# A minibinder against an Anaeromyxobacter Single Cache domain-containing protein

The target was a Single Cache domain-containing protein from Anaeromyxobacter, with this sequence: MKKLLAALGAAFLLAAPAFADERATPADAEALVKNAVAYLKRHGREKAFKEFQKLNGPFVYKDLYVFVNSIEGKTLVHPTDPERIGMDVSKAKDPNGKLYVQERLEIAKTKGSGWQEYGYRNPATNKVETKVSYIERVDDLVIVAGAYKQK

The starting minibinder had this sequence: LLEGLTPKQANRMMNAFMFIFQAAAIQQGSPKGAEFYDRVEDARERFHAADPEGQQEVIEEFVEIAREALRVPQFRAELEAAIRRARRQN

The predicted pose of the binder on its target:
Amino acid sequence: MKKLLAALGAAFLLAAPAFADERATPADAEALVKNAVAYLKRHGREKAFKEFQKLNGPFVYKDLYVFVNSIEGKTLVHPTDPERIGMDVSKAKDPNGKLYVQERLEIAKTKGSGWQEYGYRNPATNKVETKVSYIERVDDLVIVAGAYKQK
Amino acid sequence: LLEGLTPKQANRMMNAFMFIFQAAAIQQGSPKGAEFYDRVEDARERFHAADPEGQQEVIEEFVEIAREALRVPQFRAELEAAIRRARRQN
């Protein structure tokens, strides 16, 4: 076997880290939520929701996006699943049967902020993956962003 | 690195810069982060309000902001990565 083909294979595998650079970390997700909360407080709900919905806007970073539930479990903003907007998702289950929205609302109601893990479709891969999401409540709003685990 | 930006590339860079600077301002208490965030946010607002000629002028202003920020060691690595990322996407 030629050493050149092995070297090209290694170079191609080294190019694979470009895919890892496109995945956000949980720290990125927390930063994005804190940015979104600050923007919401500065500019008001109407302007903030419009910006959060923009797939080419400042609230999409790497593979992250911001979505919003009401404290009652209604989806108010979801840039990658806009068909959910207006739906009560409080009884939604992930593929393992986890009532992840109820967990989210409980964190928001009792702690105001926190983390959760659940299965969700990754719009970049169109596969169900484990999502690690940071949650922060502002009044009757629950602001969320999640990173997709790499393993 | 910053030469020949298309409007799409400039938009992606401004959005990424806003994320980076705001995170530094909020989580690290960075005064430079807060300053650069306000300047880029203002430029972005003017960029989206402008016609094509006005957009080119705003891109030039943003490039100057980016050059200043790239000289701040705190931001250099993350901003360079964001620039490369914005230029990779069509």

All structures and effects on binding described here were computed, and none was measured experimentally.

## Helix 2 beside the target's Arg42

The first trial introduced p.Glu41Asp into the binder's second helix. Predicted affinity fell relative to the parent sequence, meaning the best design so far. Glu41 had formed a salt bridge with the target's Arg42 and a hydrogen bond with His43, whereas Asp41 made no steady contact. Aspartate has the same charge but is one methylene shorter, so it may have lacked the reach.

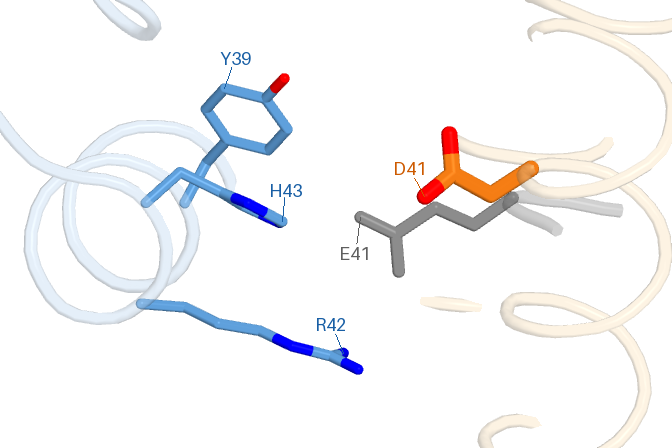
The p.Glu41Asp site with the target's Tyr39, Arg42 and His43, showing the old side chain in gray, the new one in orange and target residues in blue. The close-ups each come from a single predicted structure, whose polar contacts are dashed; only those that persist from model to model count as bonds in the text.

## Nonpolar side chains facing the target's helix

According to the prediction, the p.Phe19Leu variant bound far worse than the parent sequence. In the binder's first helix, Phe19 had rested against the target's Ala31, Leu32 and Tyr61, with a backbone hydrogen bond to Asn35. The leucine variant could not be placed reliably on the target. Leucine is hydrophobic but smaller and not flat, and it probably could not cover the same surface.

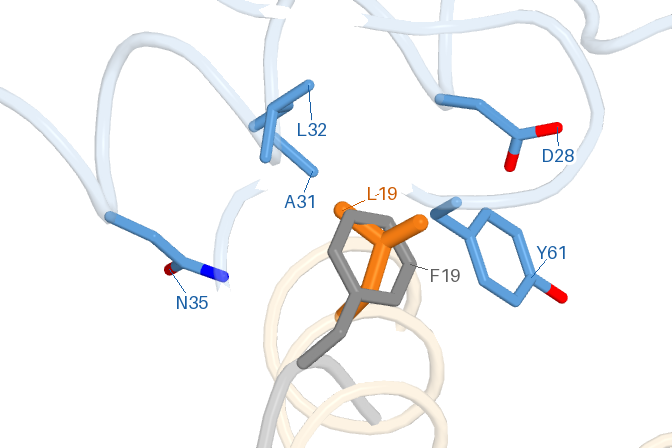
The p.Phe19Leu site with the target's Asp28, Ala31, Leu32, Asn35 and Tyr61.

The modeled complex with p.Phe19Trp was far less tightly bound than that of the parent sequence. Again, no dependable binding arrangement emerged. Tryptophan is aromatic too, but its double ring is bulkier. With both a smaller and a larger residue failing, the site seemed to need the particular shape of phenylalanine.

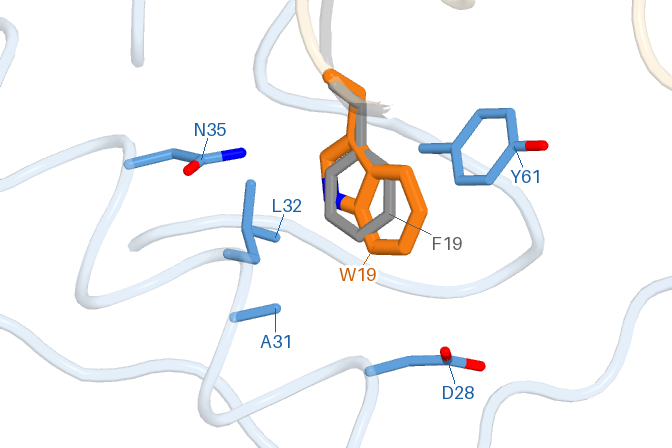
The p.Phe19Trp site with the target's Asp28, Ala31, Leu32, Asn35 and Tyr61.

Against the parent sequence, p.Tyr37Ile sharply lowered predicted affinity. The binder's Tyr37, in helix 2, had only grazed the target's Tyr39 and Arg42, yet the variant's position on the target became uncertain. Such light contacts did not explain so large a loss. The ring may have supported the binder's own fold.

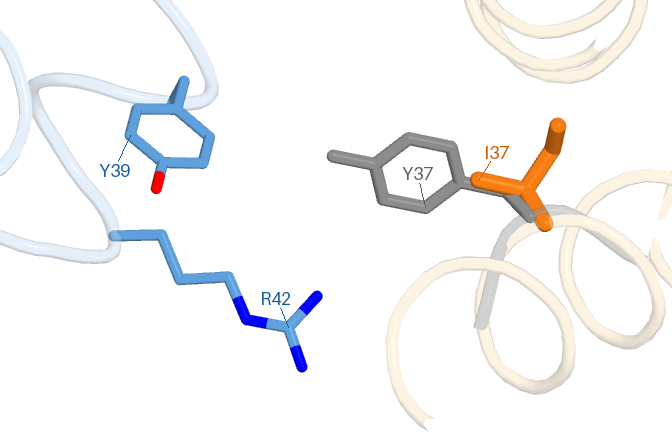
The p.Tyr37Ile variant overlaid on the earlier design's pose, with the target's Tyr39 and Arg42.

The p.Ile26Thr variant was predicted to bind far worse than the parent sequence. Ile26, in helix 1, had lain against the target's Lys34, while Thr26 only brushed Lys34 and Asn35. Although lysine ends in a charge, its hydrocarbon stem offers a nonpolar surface, and the smaller, more polar threonine probably covered it poorly.

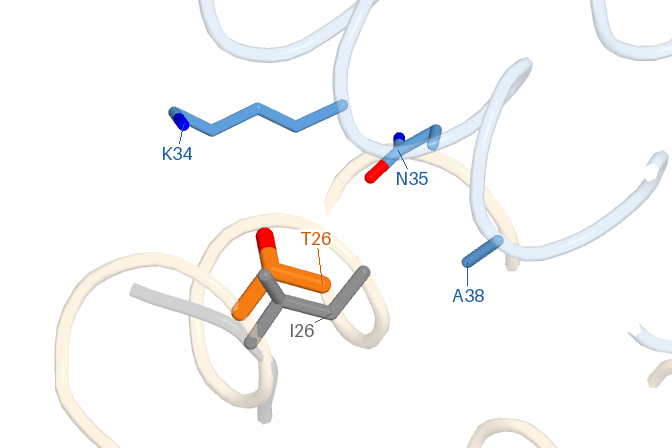
The p.Ile26Thr site with the target's Lys34, Asn35 and Ala38.

## Helix 2 near Lys47 and helix 1 near Ala31 and Tyr61

In the model, the p.Glu45Tyr complex held about as tightly as that of the parent sequence, which was retained. Glu45, in helix 2, had formed a salt bridge with the target's Lys47, and Tyr45 found no lasting partner. The binder's Glu41 also lost its bonds to the target's Arg42 and His43. The contacts did not explain why this cost so little, and the result suggested that lost bonds were not the whole story for p.Glu41Asp.

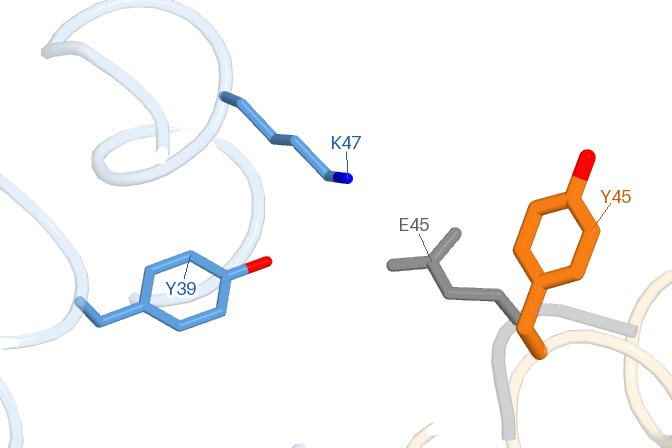
The p.Glu45Tyr site with the target's Tyr39 and Lys47.

With the parent sequence as the baseline, p.Ile20Val left predicted affinity about level and was not adopted. Ile20, in helix 1, had just reached the target's Tyr61, and the shorter valine had no steady contact. That marginal touch apparently contributed little.

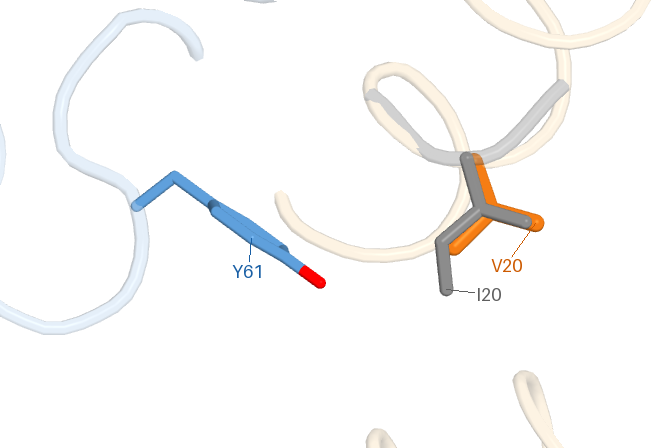
The p.Ile20Val site with the target's Tyr61.

The calculation had the p.Ala23Gly variant binding worse than the parent sequence. Ala23, in helix 1, had lightly touched the target's Ala31 and Asn35, and glycine kept only the touch on Asn35. One turn along, the binder's Ile26 stopped packing against the target's Lys34. Removing the side chain may have loosened this stretch of helix and disturbed its neighbor.

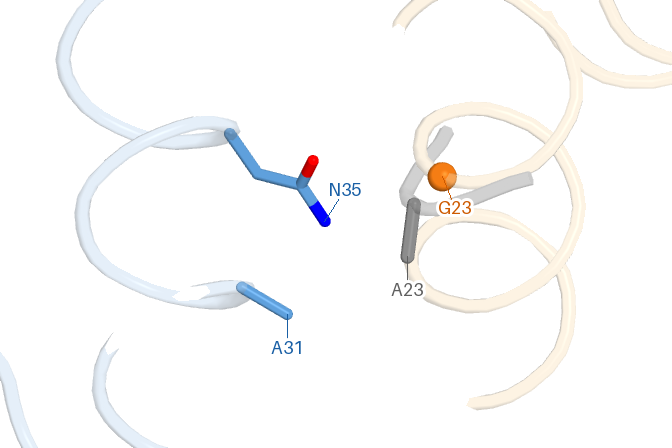
The p.Ala23Gly site with the target's Ala31 and Asn35.

The complex with p.Phe19Ile was predicted to be far less tightly bound than that of the parent sequence. Ile19 still met the target's Leu32 and Tyr61 but lost Ala31 and the backbone bond to Asn35, and the binder shifted. Its Asn11 and Asn15 lost their hydrogen bonds to the target's Asn56 backbone, and Asn15 left Gly57. New contacts from the binder's Gln22, Ile26 and Tyr37 to the target's Ala31, Glu30 and Asn35, respectively, did not compensate. The phenyl ring seemed to help seat the whole helix.

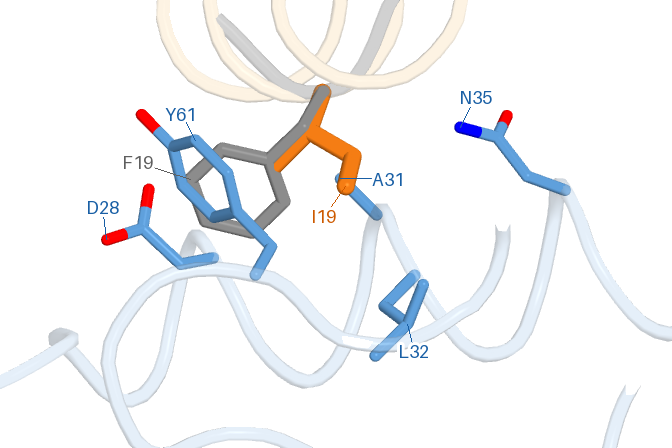
The p.Phe19Ile site, with the old binder overlaid on the new pose, and the target's Asp28, Ala31, Leu32, Asn35 and Tyr61.

## Polar contacts from the target's Arg42 to Pro58

Relative to the parent sequence, p.Arg44Tyr raised predicted affinity. Arg44, in helix 2, had formed a salt bridge with the target's Glu51 and leaned on Pro58, but it also lay close to the positively charged Lys54. Tyr44 hydrogen-bonded to Glu51 and kept the Pro58 contact. The gain plausibly came from removing the repulsion while offering a hydroxyl to the glutamate and a flat ring to the proline. This variant became the parent sequence.

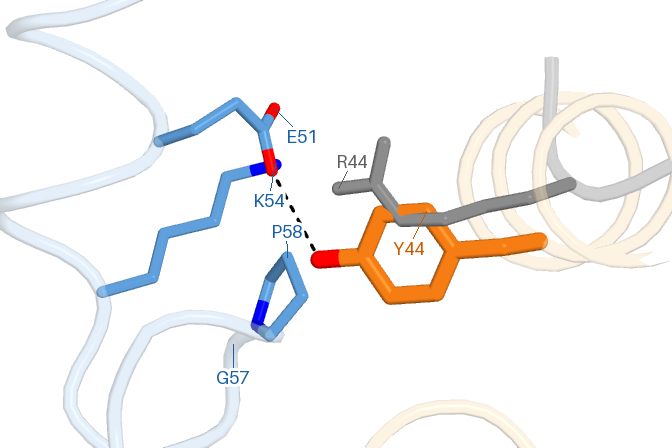
The p.Arg44Tyr site with the target's Glu51, Lys54, Gly57 and Pro58.

According to the prediction, the p.Asp38Glu variant bound much like the new parent sequence, so it was not kept. Asp38, in helix 2, had paired with the target's Arg42, but the longer glutamate made no stable contact. This salt bridge appeared dispensable, perhaps because water competes well for exposed charges.

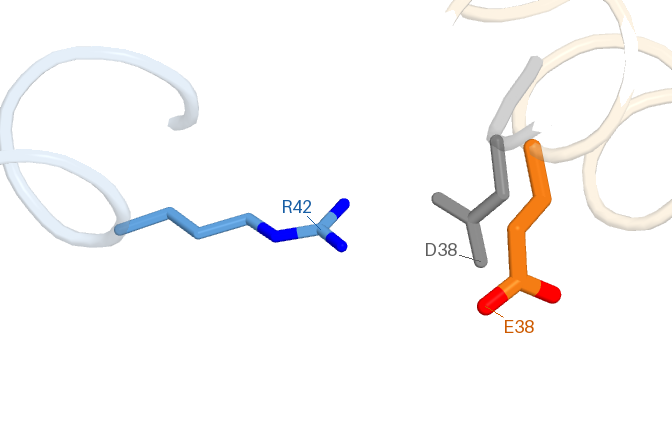
The p.Asp38Glu site with the target's Arg42.

The p.Asn15Asp complex was computed to be far weaker than that of the parent sequence. Asn15, in helix 1, had hydrogen-bonded to the backbone of the target's Asn56 and nestled against Gly57 and Pro58. With aspartate, the model settled on no trustworthy arrangement. Aspartate has nearly the same shape, but it lacks the amide's hydrogen-bond donor and brings a negative charge, which was probably unwelcome against this loop's backbone.

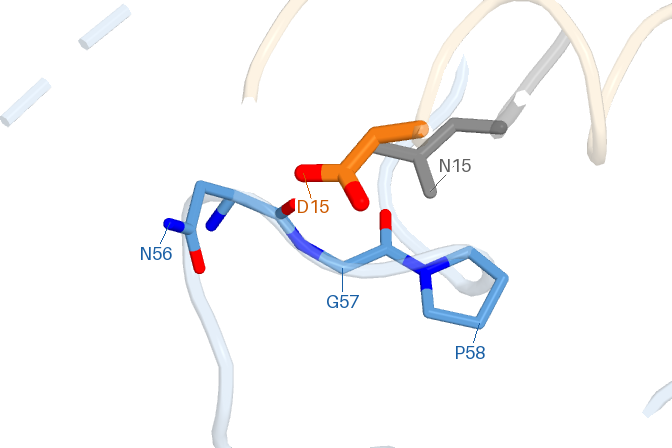
The p.Asn15Asp variant overlaid on the earlier design's pose, with the target's Asn56, Gly57 and Pro58.

## Helix 1 and the binder's C-terminus

Taking the parent sequence as the baseline, p.Gln22Gly increased predicted affinity. Gln22, in helix 1, had pressed against the target's Asn35 and hydrogen-bonded to its backbone, whereas Gly22 scarcely touched it. Elsewhere, the binder's Phe19 gained packing against the target's Asp28, and Tyr44 against Glu51. Removing the long side chain may have let the binder settle more snugly, outweighing glycine's usual cost in a helix. The mutation joined p.Arg44Tyr in the parent sequence.

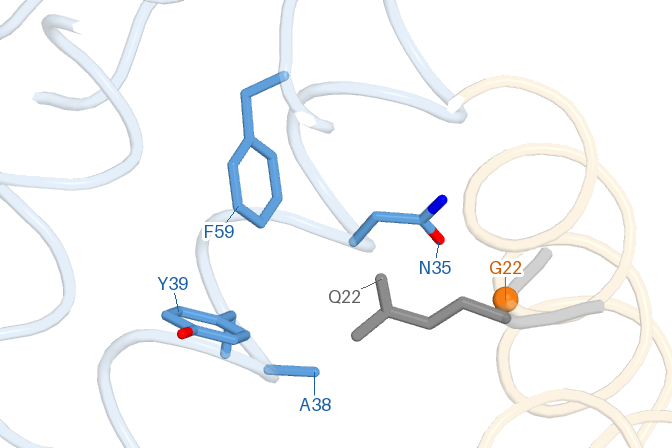
The p.Gln22Gly site with the target's Asn35, Ala38, Tyr39 and Phe59.

The p.Asn90Gln variant was predicted to bind about as well as this parent sequence, which stayed in place. Neither amide, at the very end of the binder, made steady contact with the target, so the extra methylene presumably had little to act on.

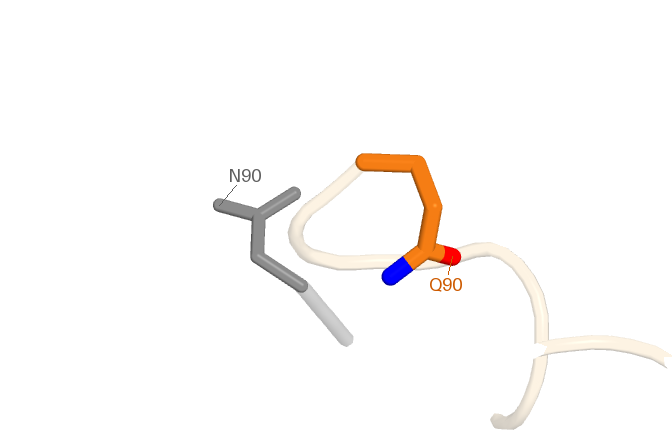
The p.Asn90Gln site, with the old binder overlaid on the new pose and no target residue close enough to draw.

The modeled p.Ala23Arg complex was roughly as tight as that of the parent sequence, and the mutation was not carried forward. Ala23 had by now a backbone hydrogen bond with the target's Asn35. Arg23 instead formed a salt bridge with Asp28 and lay against Ala31, while the binder's Glu78 gained a hydrogen bond to the target's Tyr61. The position evidently had room for a long side chain, but the cost of ordering it and stripping away its water may have offset the new contacts.

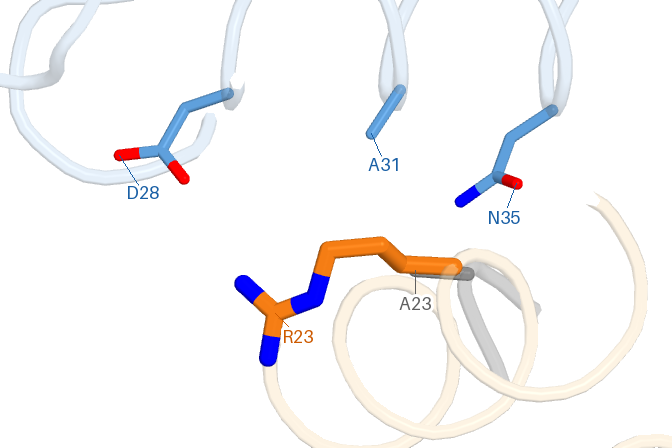
The p.Ala23Arg site with the target's Asp28, Ala31 and Asn35.

Compared with the parent sequence, p.Asn15Pro lowered predicted affinity. Asn15 had been hydrogen-bonding to the backbone of the target's Asn56 and Gly57. Proline kept the packing against Gly57 and Pro58 but made neither bond. The binder's Asn11 also lost its bond to Asn56, although Glu78 gained one to the target's Tyr61. Proline cannot donate hydrogen bonds and can strain a helix. Its milder effect than aspartate hinted that charge had added to the earlier loss.

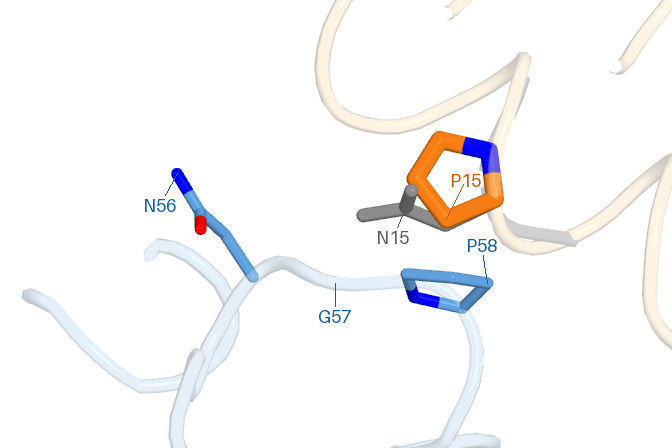
The p.Asn15Pro site with the target's Asn56, Gly57 and Pro58.

By the prediction, the p.Phe19Glu variant bound far worse than the parent sequence. Phe19 had been covering the target's Asp28, Ala31, Leu32 and Tyr61, and the glutamate variant yielded no credible placement. Besides lacking the ring, glutamate would have put a negative charge on a largely nonpolar patch beside the acidic Asp28.

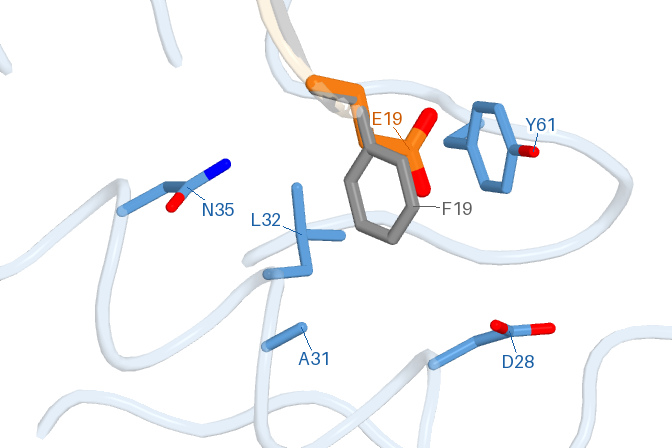
The p.Phe19Glu variant overlaid on the earlier design's pose, with the target's Asp28, Ala31, Leu32, Asn35 and Tyr61.

When p.Phe19Ile was tried again, now alongside Gly22 and Tyr44, the modeled complex was far less tightly bound than that of the parent sequence. Ile19 retained the target's Leu32 and Tyr61 and the backbone bond to Asn35, but no longer reached Asp28 or Ala31. The binder's Ala23 lost its bond to Asn35, while Glu45 gained one to the target's Tyr39. In both backgrounds, the branched side chain seemed unable to span the patch that the ring covered.

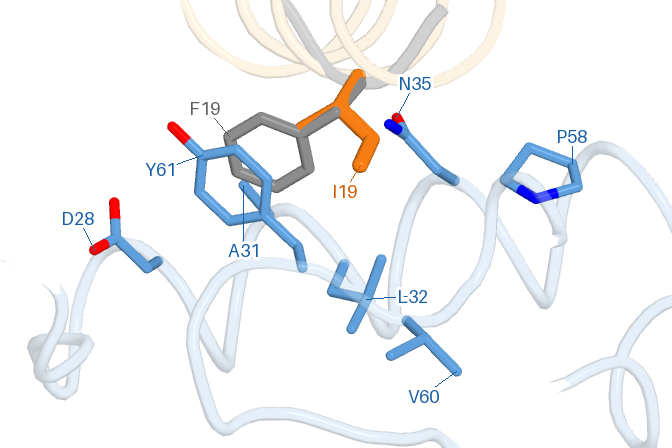
The p.Phe19Ile site with the target's Asp28, Ala31, Leu32, Asn35, Pro58, Val60 and Tyr61.

## The interface as a whole

The best design carried p.Gln22Gly and p.Arg44Tyr. Its interface was modeled with confidence, and it was predicted to bind far better than the starting design.

Its sequence was: LLEGLTPKQANRMMNAFMFIFGAAAIQQGSPKGAEFYDRVEDAYERFHAADPEGQQEVIEEFVEIAREALRVPQFRAELEAAIRRARRQN

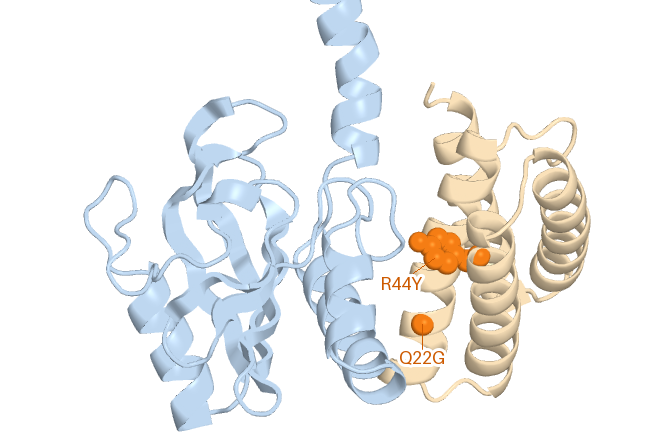
The whole final complex, with the target in pale blue, the binder in pale orange and the side chains that differ from the start as orange spheres.

The predictions favored a binder whose first helix fitted the target closely. At binder position 19, they favored phenylalanine over the target's Asp28, Ala31, Leu32 and Tyr61. They also favored the neutral amide of Asn15 against the Asn56–Pro58 loop, where the binder's Asn11 bonded too, and the nonpolar Ile26 against the target's Lys34. Glycine suited position 22, beside the target's Asn35, while position 23 did better with a side chain.

On helix 2, the predictions favored Tyr44, an uncharged ring with a hydroxyl, which in the final model bonded to the target's Glu51 and Lys54 and packed against Pro58. They also favored keeping Tyr37 and Glu41, for less certain reasons, whereas the salt bridges from positions 38 and 45 appeared expendable. The predictions argued against smaller, bulkier or charged replacements for Phe19, aspartate or proline at 15, threonine at 26, and arginine at 44 beside the target's Lys54.